The binder covers a surface of a HAD-IB family phosphatase from a Dehalococcoidia bacterium that is built largely from loops, bordered by helices and a short stretch of strand. Nonpolar side chains lie there among acidic and basic ones. All structures and binding effects described here are computed estimates and would take experiments to confirm.

Target sequence: MHSRPKTLVQCDFDGTVTIGDVGFMLLDGFASGDWRQWEKKYAASEISVGRFNTEVFSMVTADRQTMLDYIKGRVVIRPGFSDFVALCRQREFRLVIVSNGLRFYIEQVLGDIGMPTLEVYAAETDFCPDGLRVEYTGPDGSAVDSGPKNAYTDFFLAEGYRVIYIGDGRSDFLPAQRCNTIFAAADAGGLLPLCRRENVQCHPYTSFHDIINVMEKL

Starting design, a minibinder of 65 residues: NEEEFEELLTQLREVLEEMMEEGHITEEQIERLQELQDQLAEVNDGKYSNSRIFQFAMIQVLASQ

In silico complex, binder last:
Amino acid sequence: MHSRPKTLVQCDFDGTVTIGDVGFMLLDGFASGDWRQWEKKYAASEISVGRFNTEVFSMVTADRQTMLDYIKGRVVIRPGFSDFVALCRQREFRLVIVSNGLRFYIEQVLGDIGMPTLEVYAAETDFCPDGLRVEYTGPDGSAVDSGPKNAYTDFFLAEGYRVIYIGDGRSDFLPAQRCNTIFAAADAGGLLPLCRRENVQCHPYTSFHDIINVMEKL
Amino acid sequence: NEEEFEELLTQLREVLEEMMEEGHITEEQIERLQELQDQLAEVNDGKYSNSRIFQFAMIQVLASQ
Repeated sequence: MHSRPKTLVQCDFDGTVTIGDVGFMLLDGFASGDWRQWEKKYAASEISVGRFNTEVFSMVTADRQTMLDYIKGRVVIRPGFSDFVALCRQREFRLVIVSNGLRFYIEQVLGDIGMPTLEVYAAETDFCPDGLRVEYTGPDGSAVDSGPKNAYTDFFLAEGYRVIYIGDGRSDFLPAQRCNTIFAAADAGGLLPLCRRENVQCHPYTSFHDIINVMEKL
Repeated sequence: NEEEFEELLTQLREVLEEMMEEGHITEEQIERLQELQDQLAEVNDGKYSNSRIFQFAMIQVLASQ
């Protein structure tokens, strides 16, 4: 058996696969209160992503189908994603979506673009009459208040994977800086500025074709 | 100042469009985006986050193609 390390791509969803944040789109459409106050606290590191999502999605009483109908036609996919998925399949790279978002909308968007079988780790959602309940679990099945990104990066590295990290935001920095290769969106978020400030090597991108071009030269 | 904001937003769209068309992103382009981010933050007076401004610009670029 060849002992070459396996390659895994850990890819964020909101702001990375999509242009913009689908979770925030749902909050704008359906939250009964001012969820932006909670966003400011989260952005300032005053609350965890688990606390943030718990508070803001508790303001949403819309049912699953109503929310899915709302995002249909509103979600914009970053150019080149389909080609990138095909490249991963051709190279036998394990492609995994790991997100602070909610599984139900992520899987719907992926299904709508012909990729219903992509591996996804994100928050589970209970559609309760008095508000959504959300929970993140880590690779061991336990609850992870800080979200899944760092926990899954640790897990994949411990399993011996060469990990390529693709992200856009500040929450990607801690897990990404430990990965073998980093792709950071140039058009969004805080990942690219953080990598540059901290002298962490990364590859900027605006489309998945930029990522493909870099990967073909690796 | 709405006129200055719209001018900066136009410049942002032009840089993003260039980055998407060339297939290689240069250090000069990244520095230009960071400069635009600082300028937009000053003119915007905290009305929108930079990520929302950049998202809006990117969607406009994609819609024009």

The binder has three helices. The first meets the target's D187 and T206, the following loop lies against P204 and Y205, the second helix touches A186 and R196, and the third covers I19, G20 and P79. Every edit is to the binder, and each mutant is made from the best design so far and compared with it.

## Mutant 1: I25T+I59Q

The binder's loop residue I25 rests on the target's P204 and Y205, and I59, in helix 3, on the target's I19. With both replaced, the modelled interaction gets much weaker. The binder shifts: T25 hydrogen-bonds to T206 and D210, and Q59 to the backbone of R74, while binder L16 and L33 lose their contacts. The new hydrogen bonds apparently cannot repay the lost packing, though the edits' shares cannot be separated here.

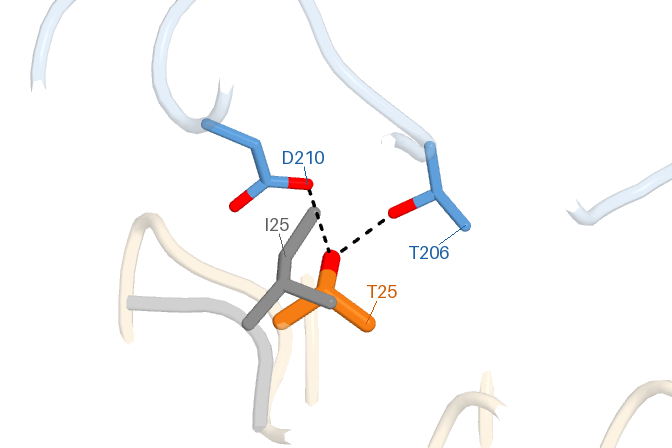
I25T near target T206 and D210, with the old binder laid onto the new pose, the old side chain gray, the new one orange and target residues blue. Only one of the repeated predictions is pictured each time, with dashes for its possible hydrogen bonds; a bond that most other predictions lack is treated as absent in the text.

## Mutant 2: I25T

Now only I25, the partner of P204 and Y205, changes. The result is again a much weaker modelled interaction. Threonine hydrogen-bonds to T206 and D210 but leaves the proline and tyrosine, and binder L16 and I30 lose D187 and R196, respectively. A small polar side chain probably covers this patch too poorly.

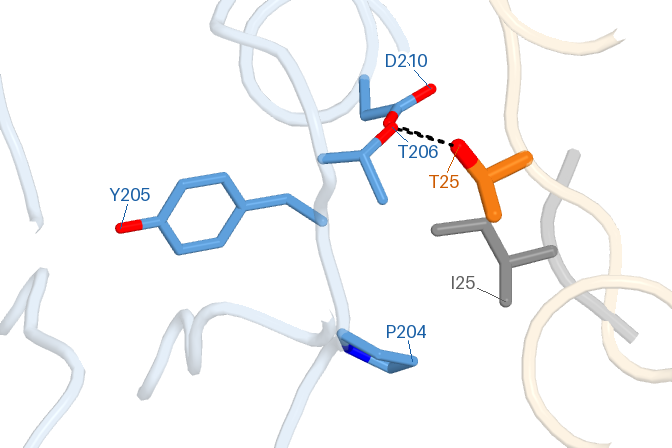
I25T with target P204, Y205, T206 and D210.

## Mutant 3: G23K

The binder's G23, in the same loop, only grazes the target's D210 and N213. Lysine here makes the modelled interaction much weaker. It brushes N213 and forms no salt bridge with D210, while binder L16 loses D187. Glycine can adopt backbone angles that strain other residues, and the loop may need that freedom.

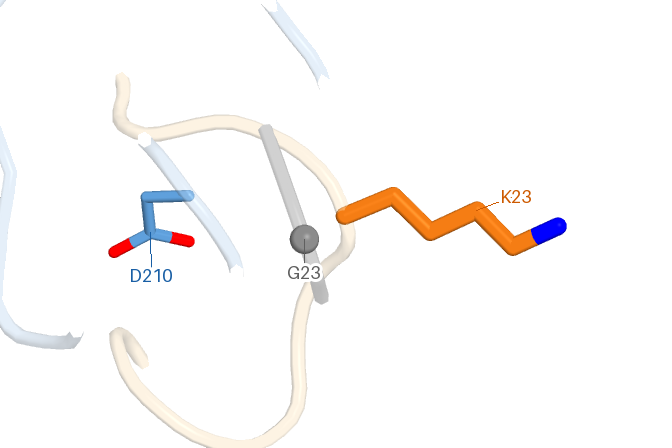
G23K beside target D210.

## Mutant 4: M58E

In binder helix 3, M58 lies against the target's I19 and D187. The modelled interaction weakens sharply with glutamate, and the binder cannot be placed reliably. A negative charge next to both an isoleucine and an aspartate is plausibly costly.

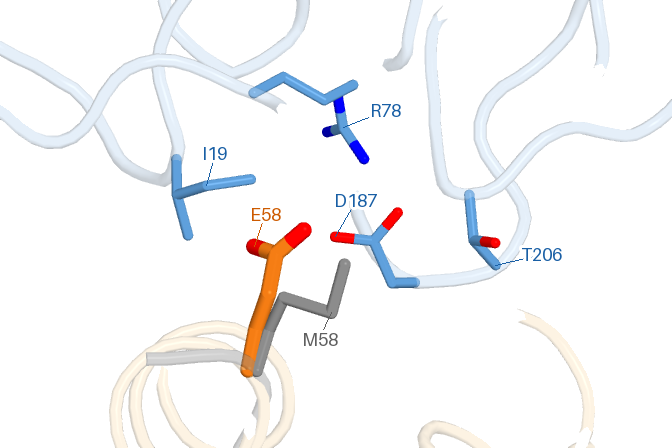
M58E laid onto the earlier design's pose, with target I19, R78, D187 and T206.

## Mutant 5: I25F+I59M

These edits replace the binder isoleucines that touch P204 and Y205 (I25) and I19 (I59). Together they give a weaker modelled interaction. F25 keeps its partners and adds T206 and D210, M59 adds V76, and binder M19 loses T206. The contacts do not explain the decline, and neither edit is isolated.

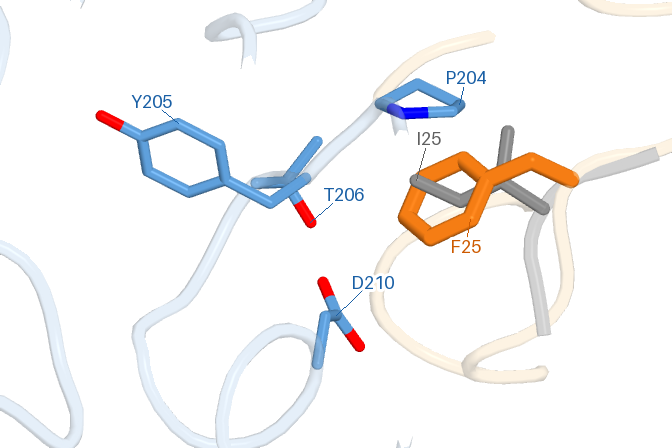
I25F with target P204, Y205, T206 and D210.

## Mutant 6: Q55Y+L62F

On binder helix 3, Q55 touches the target's I19 and G20, and L62 touches I19 and P79. With aromatics at both, the modelled interaction becomes far weaker. No dependable pose emerges. One or both rings may be too bulky for the space around I19.

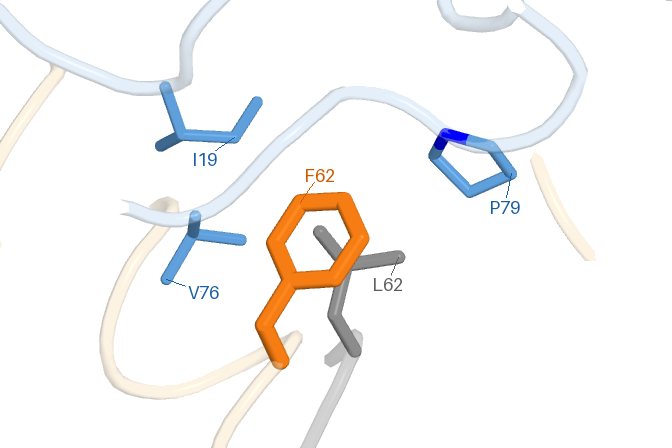
L62F with target I19, V76 and P79.

## Mutant 7: I25F+Q34L

The binder's I25 sits on P204 and Y205, while Q34, in helix 2, scarcely reaches the target's R196. This time the modelled interaction gets stronger, and both edits are carried forward. F25 spans P204, Y205, T206 and D210, L34 settles on P193 and R196, and binder Q37 gains a hydrogen bond to the backbone of G189. Leucine should suit a proline ring and the hydrocarbon part of an arginine. Since I25F also appears in the weaker mutant 5, its companion edit seems to matter, but the credit here belongs to the pair.

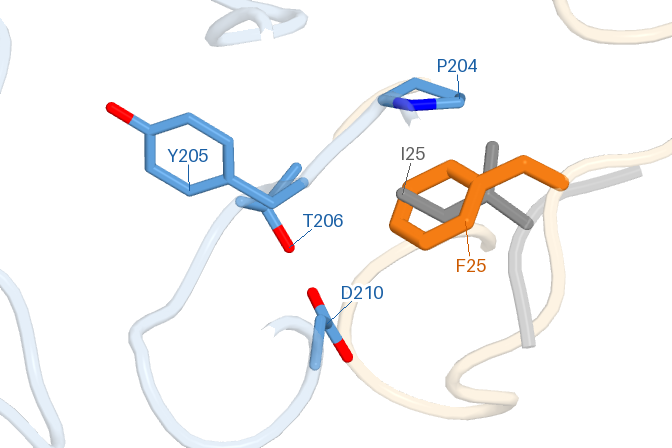
I25F with target P204, Y205, T206 and D210.

## Mutant 8: Q55A

In the best design so far, binder Q55 rests against the target's G20. Trimming it to alanine makes the modelled interaction stronger, so the edit is kept. A55 only brushes I19, G20 and D187. The gain may come from removing a polar group from a tight spot, or from alanine's preference for helices.

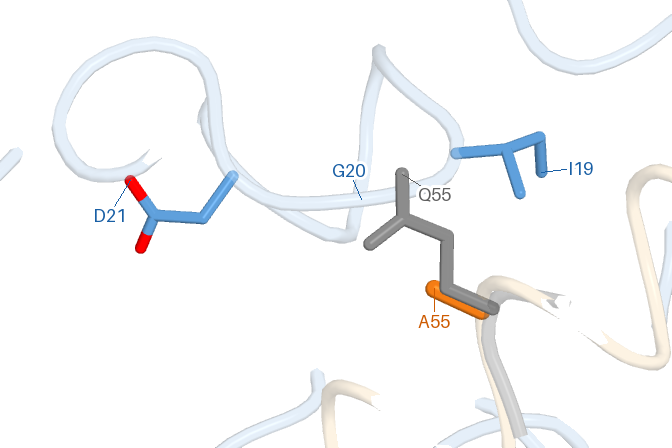
Q55A with target I19, G20 and D21.

## Mutant 9: L33M

L33, in binder helix 2, packs against the target's A186. A far weaker modelled interaction follows the swap to methionine, with no trustworthy placement of the binder. Both residues are hydrophobic, so leucine's compact, branched shape is probably what matters.

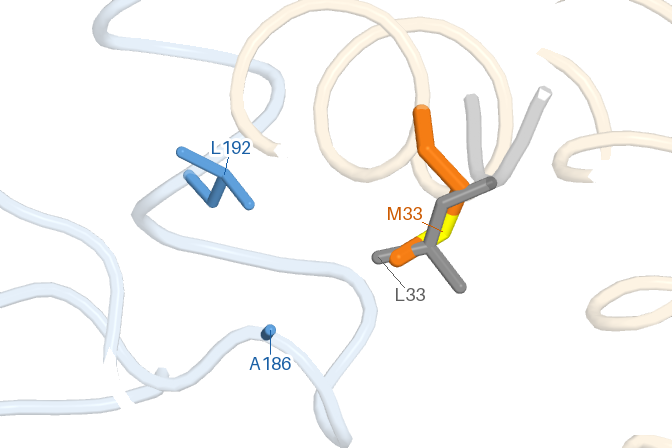
L33M laid onto the earlier design's pose, with target A186 and L192.

## Mutant 10: H24E

The binder's loop residue H24 has no lasting contact with the target. With glutamate the modelled interaction gets stronger, and H24E joins the best design so far. E24 makes no stable contact either, and binder I30 loses P204, so contacts do not explain the gain. An effect on loop shape or overall charge is possible.

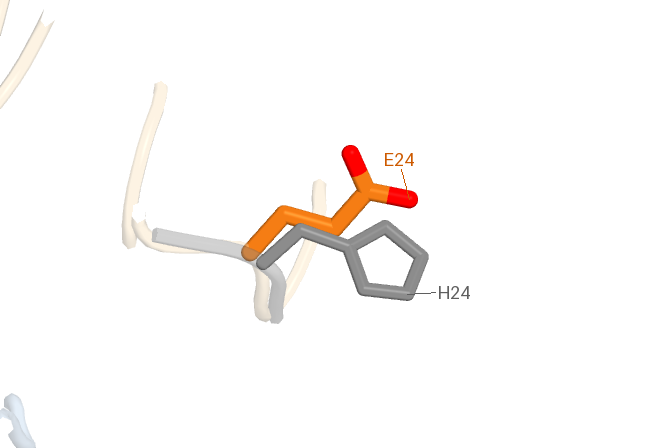
H24E, with no target residue close enough to be drawn.

## Mutant 11: F25T

Binder F25 covers the target's P204, Y205, T206 and D210. Threonine leaves the modelled interaction much weaker. It offers a hydrogen bond to D210 in place of that packing, and binder L16, I30 and L33 lose their holds on D187, R196 and A186. As in mutant 2, a large nonpolar residue here appears to help seat the neighboring helices.

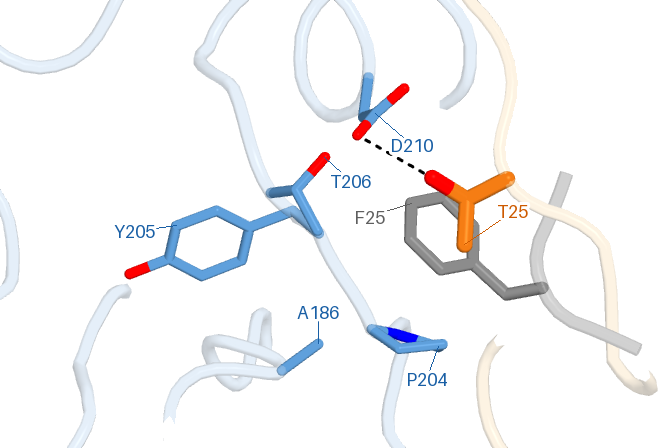
F25T with target A186, P204, Y205, T206 and D210.

## Mutant 12: L16Y

L16, in binder helix 1, leans on the target's D187. The modelled interaction is much weaker with tyrosine. Y16 hydrogen-bonds to the backbone of A186, but binder Q37 loses G189 and binder S49 loses its hydrogen bond to E39. The longer side chain may push the binder away from those partners.

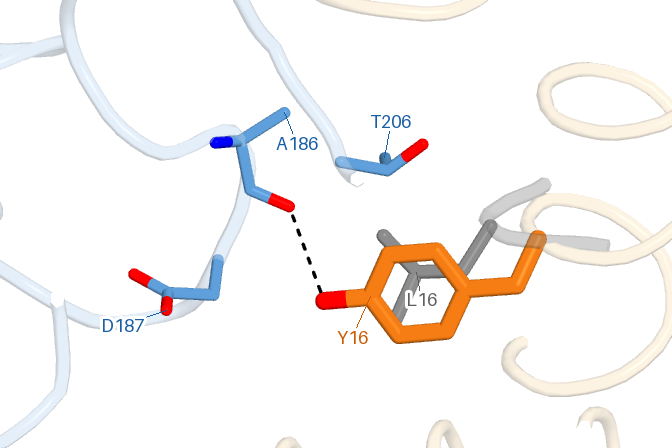
L16Y with target A186, D187 and T206.

## Mutant 13: G23K

This edit returns in the updated design, where binder G23 just grazes the target's D210. Once more the modelled interaction gets weaker, though less steeply than in mutant 3. K23 only skims D210 and N213. Binder E24 gains a salt bridge to K217, while S49 loses E39. The repeated decline fits a loop that prefers glycine.

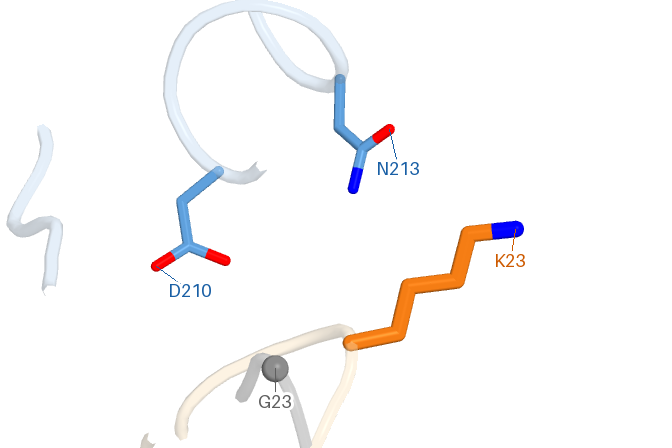
G23K with target D210 and N213.

## Mutant 14: G23K+L34N

Binder G23 lies at the fringe of D210, and L34 packs against P193 and R196. Changing both makes the modelled interaction much weaker and leaves the pose uncertain. G23K alone costs less in this design, which suggests that short, polar asparagine is a poor substitute for leucine on this patch.

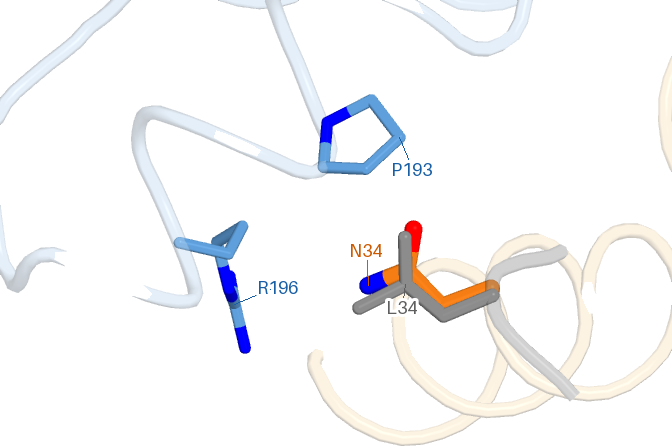
L34N laid onto the earlier design's pose, with target P193 and R196.

## Mutant 15: G23K+F25T

Both edits fall in the binder loop, where G23 skirts D210 and F25 covers P204, Y205, T206 and D210. Here the modelled interaction weakens greatly. K23 and T25 make only glancing contacts, and binder L16 and I30 lose D187 and R196. Each edit is unfavorable alone, and neither appears to compensate for the other.

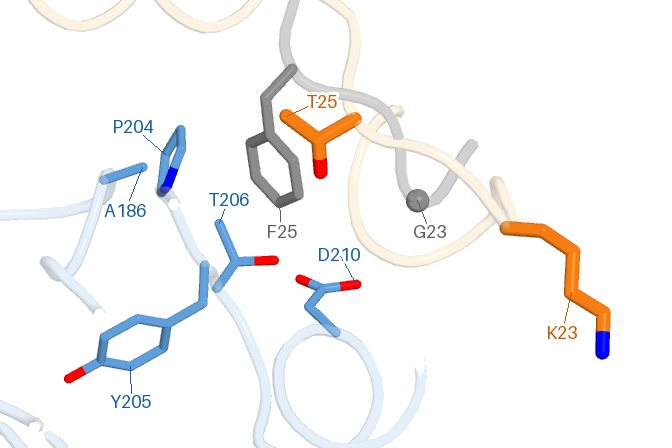
F25T and G23K with target A186, P204, Y205, T206 and D210.

## What the target wants

The best design overall is mutant 10, which carries H24E+I25F+Q34L+Q55A. Its predicted interface is confident, and its modelled interaction is much stronger than the starting design's.

Final design: NEEEFEELLTQLREVLEEMMEEGEFTEEQIERLLELQDQLAEVNDGKYSNSRIFAFAMIQVLASQ

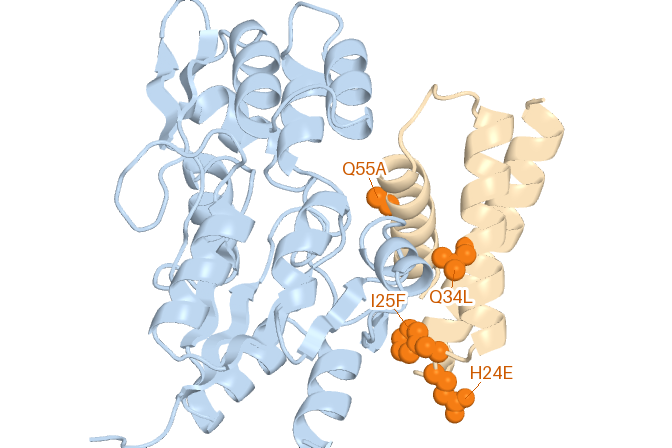
The final complex, with the target pale blue, the binder pale orange and side chains that differ from the start as orange spheres.

The predictions favor well-fitted nonpolar side chains on three patches. Binder position 25 needs a large hydrophobic residue over the target's P204 and Y205, with phenylalanine also reaching T206 and D210. Leucines at binder positions 16, 33 and 34 suit the target's D187, A186 and P193/R196, respectively. Binder M58, I59 and L62 gather around the target's I19, with a small alanine favored nearby at 55.

Polar contacts complete the modelled interface: salt bridges from binder E27 to R196 and from binder R52 to D28, and hydrogen bonds from binder Q37 to the G189 backbone and from binder S49 to E39. None of these binder residues is tested by an edit. In the binder loop, the predictions prefer glycine at 23 and, for unclear reasons, glutamate at 24.

They argue against trading packing for hydrogen bonds at 16 or 25, and against lysine at 23, methionine at 33, glutamate at 58, aromatics at 55 and 62 together and, probably, asparagine at 34.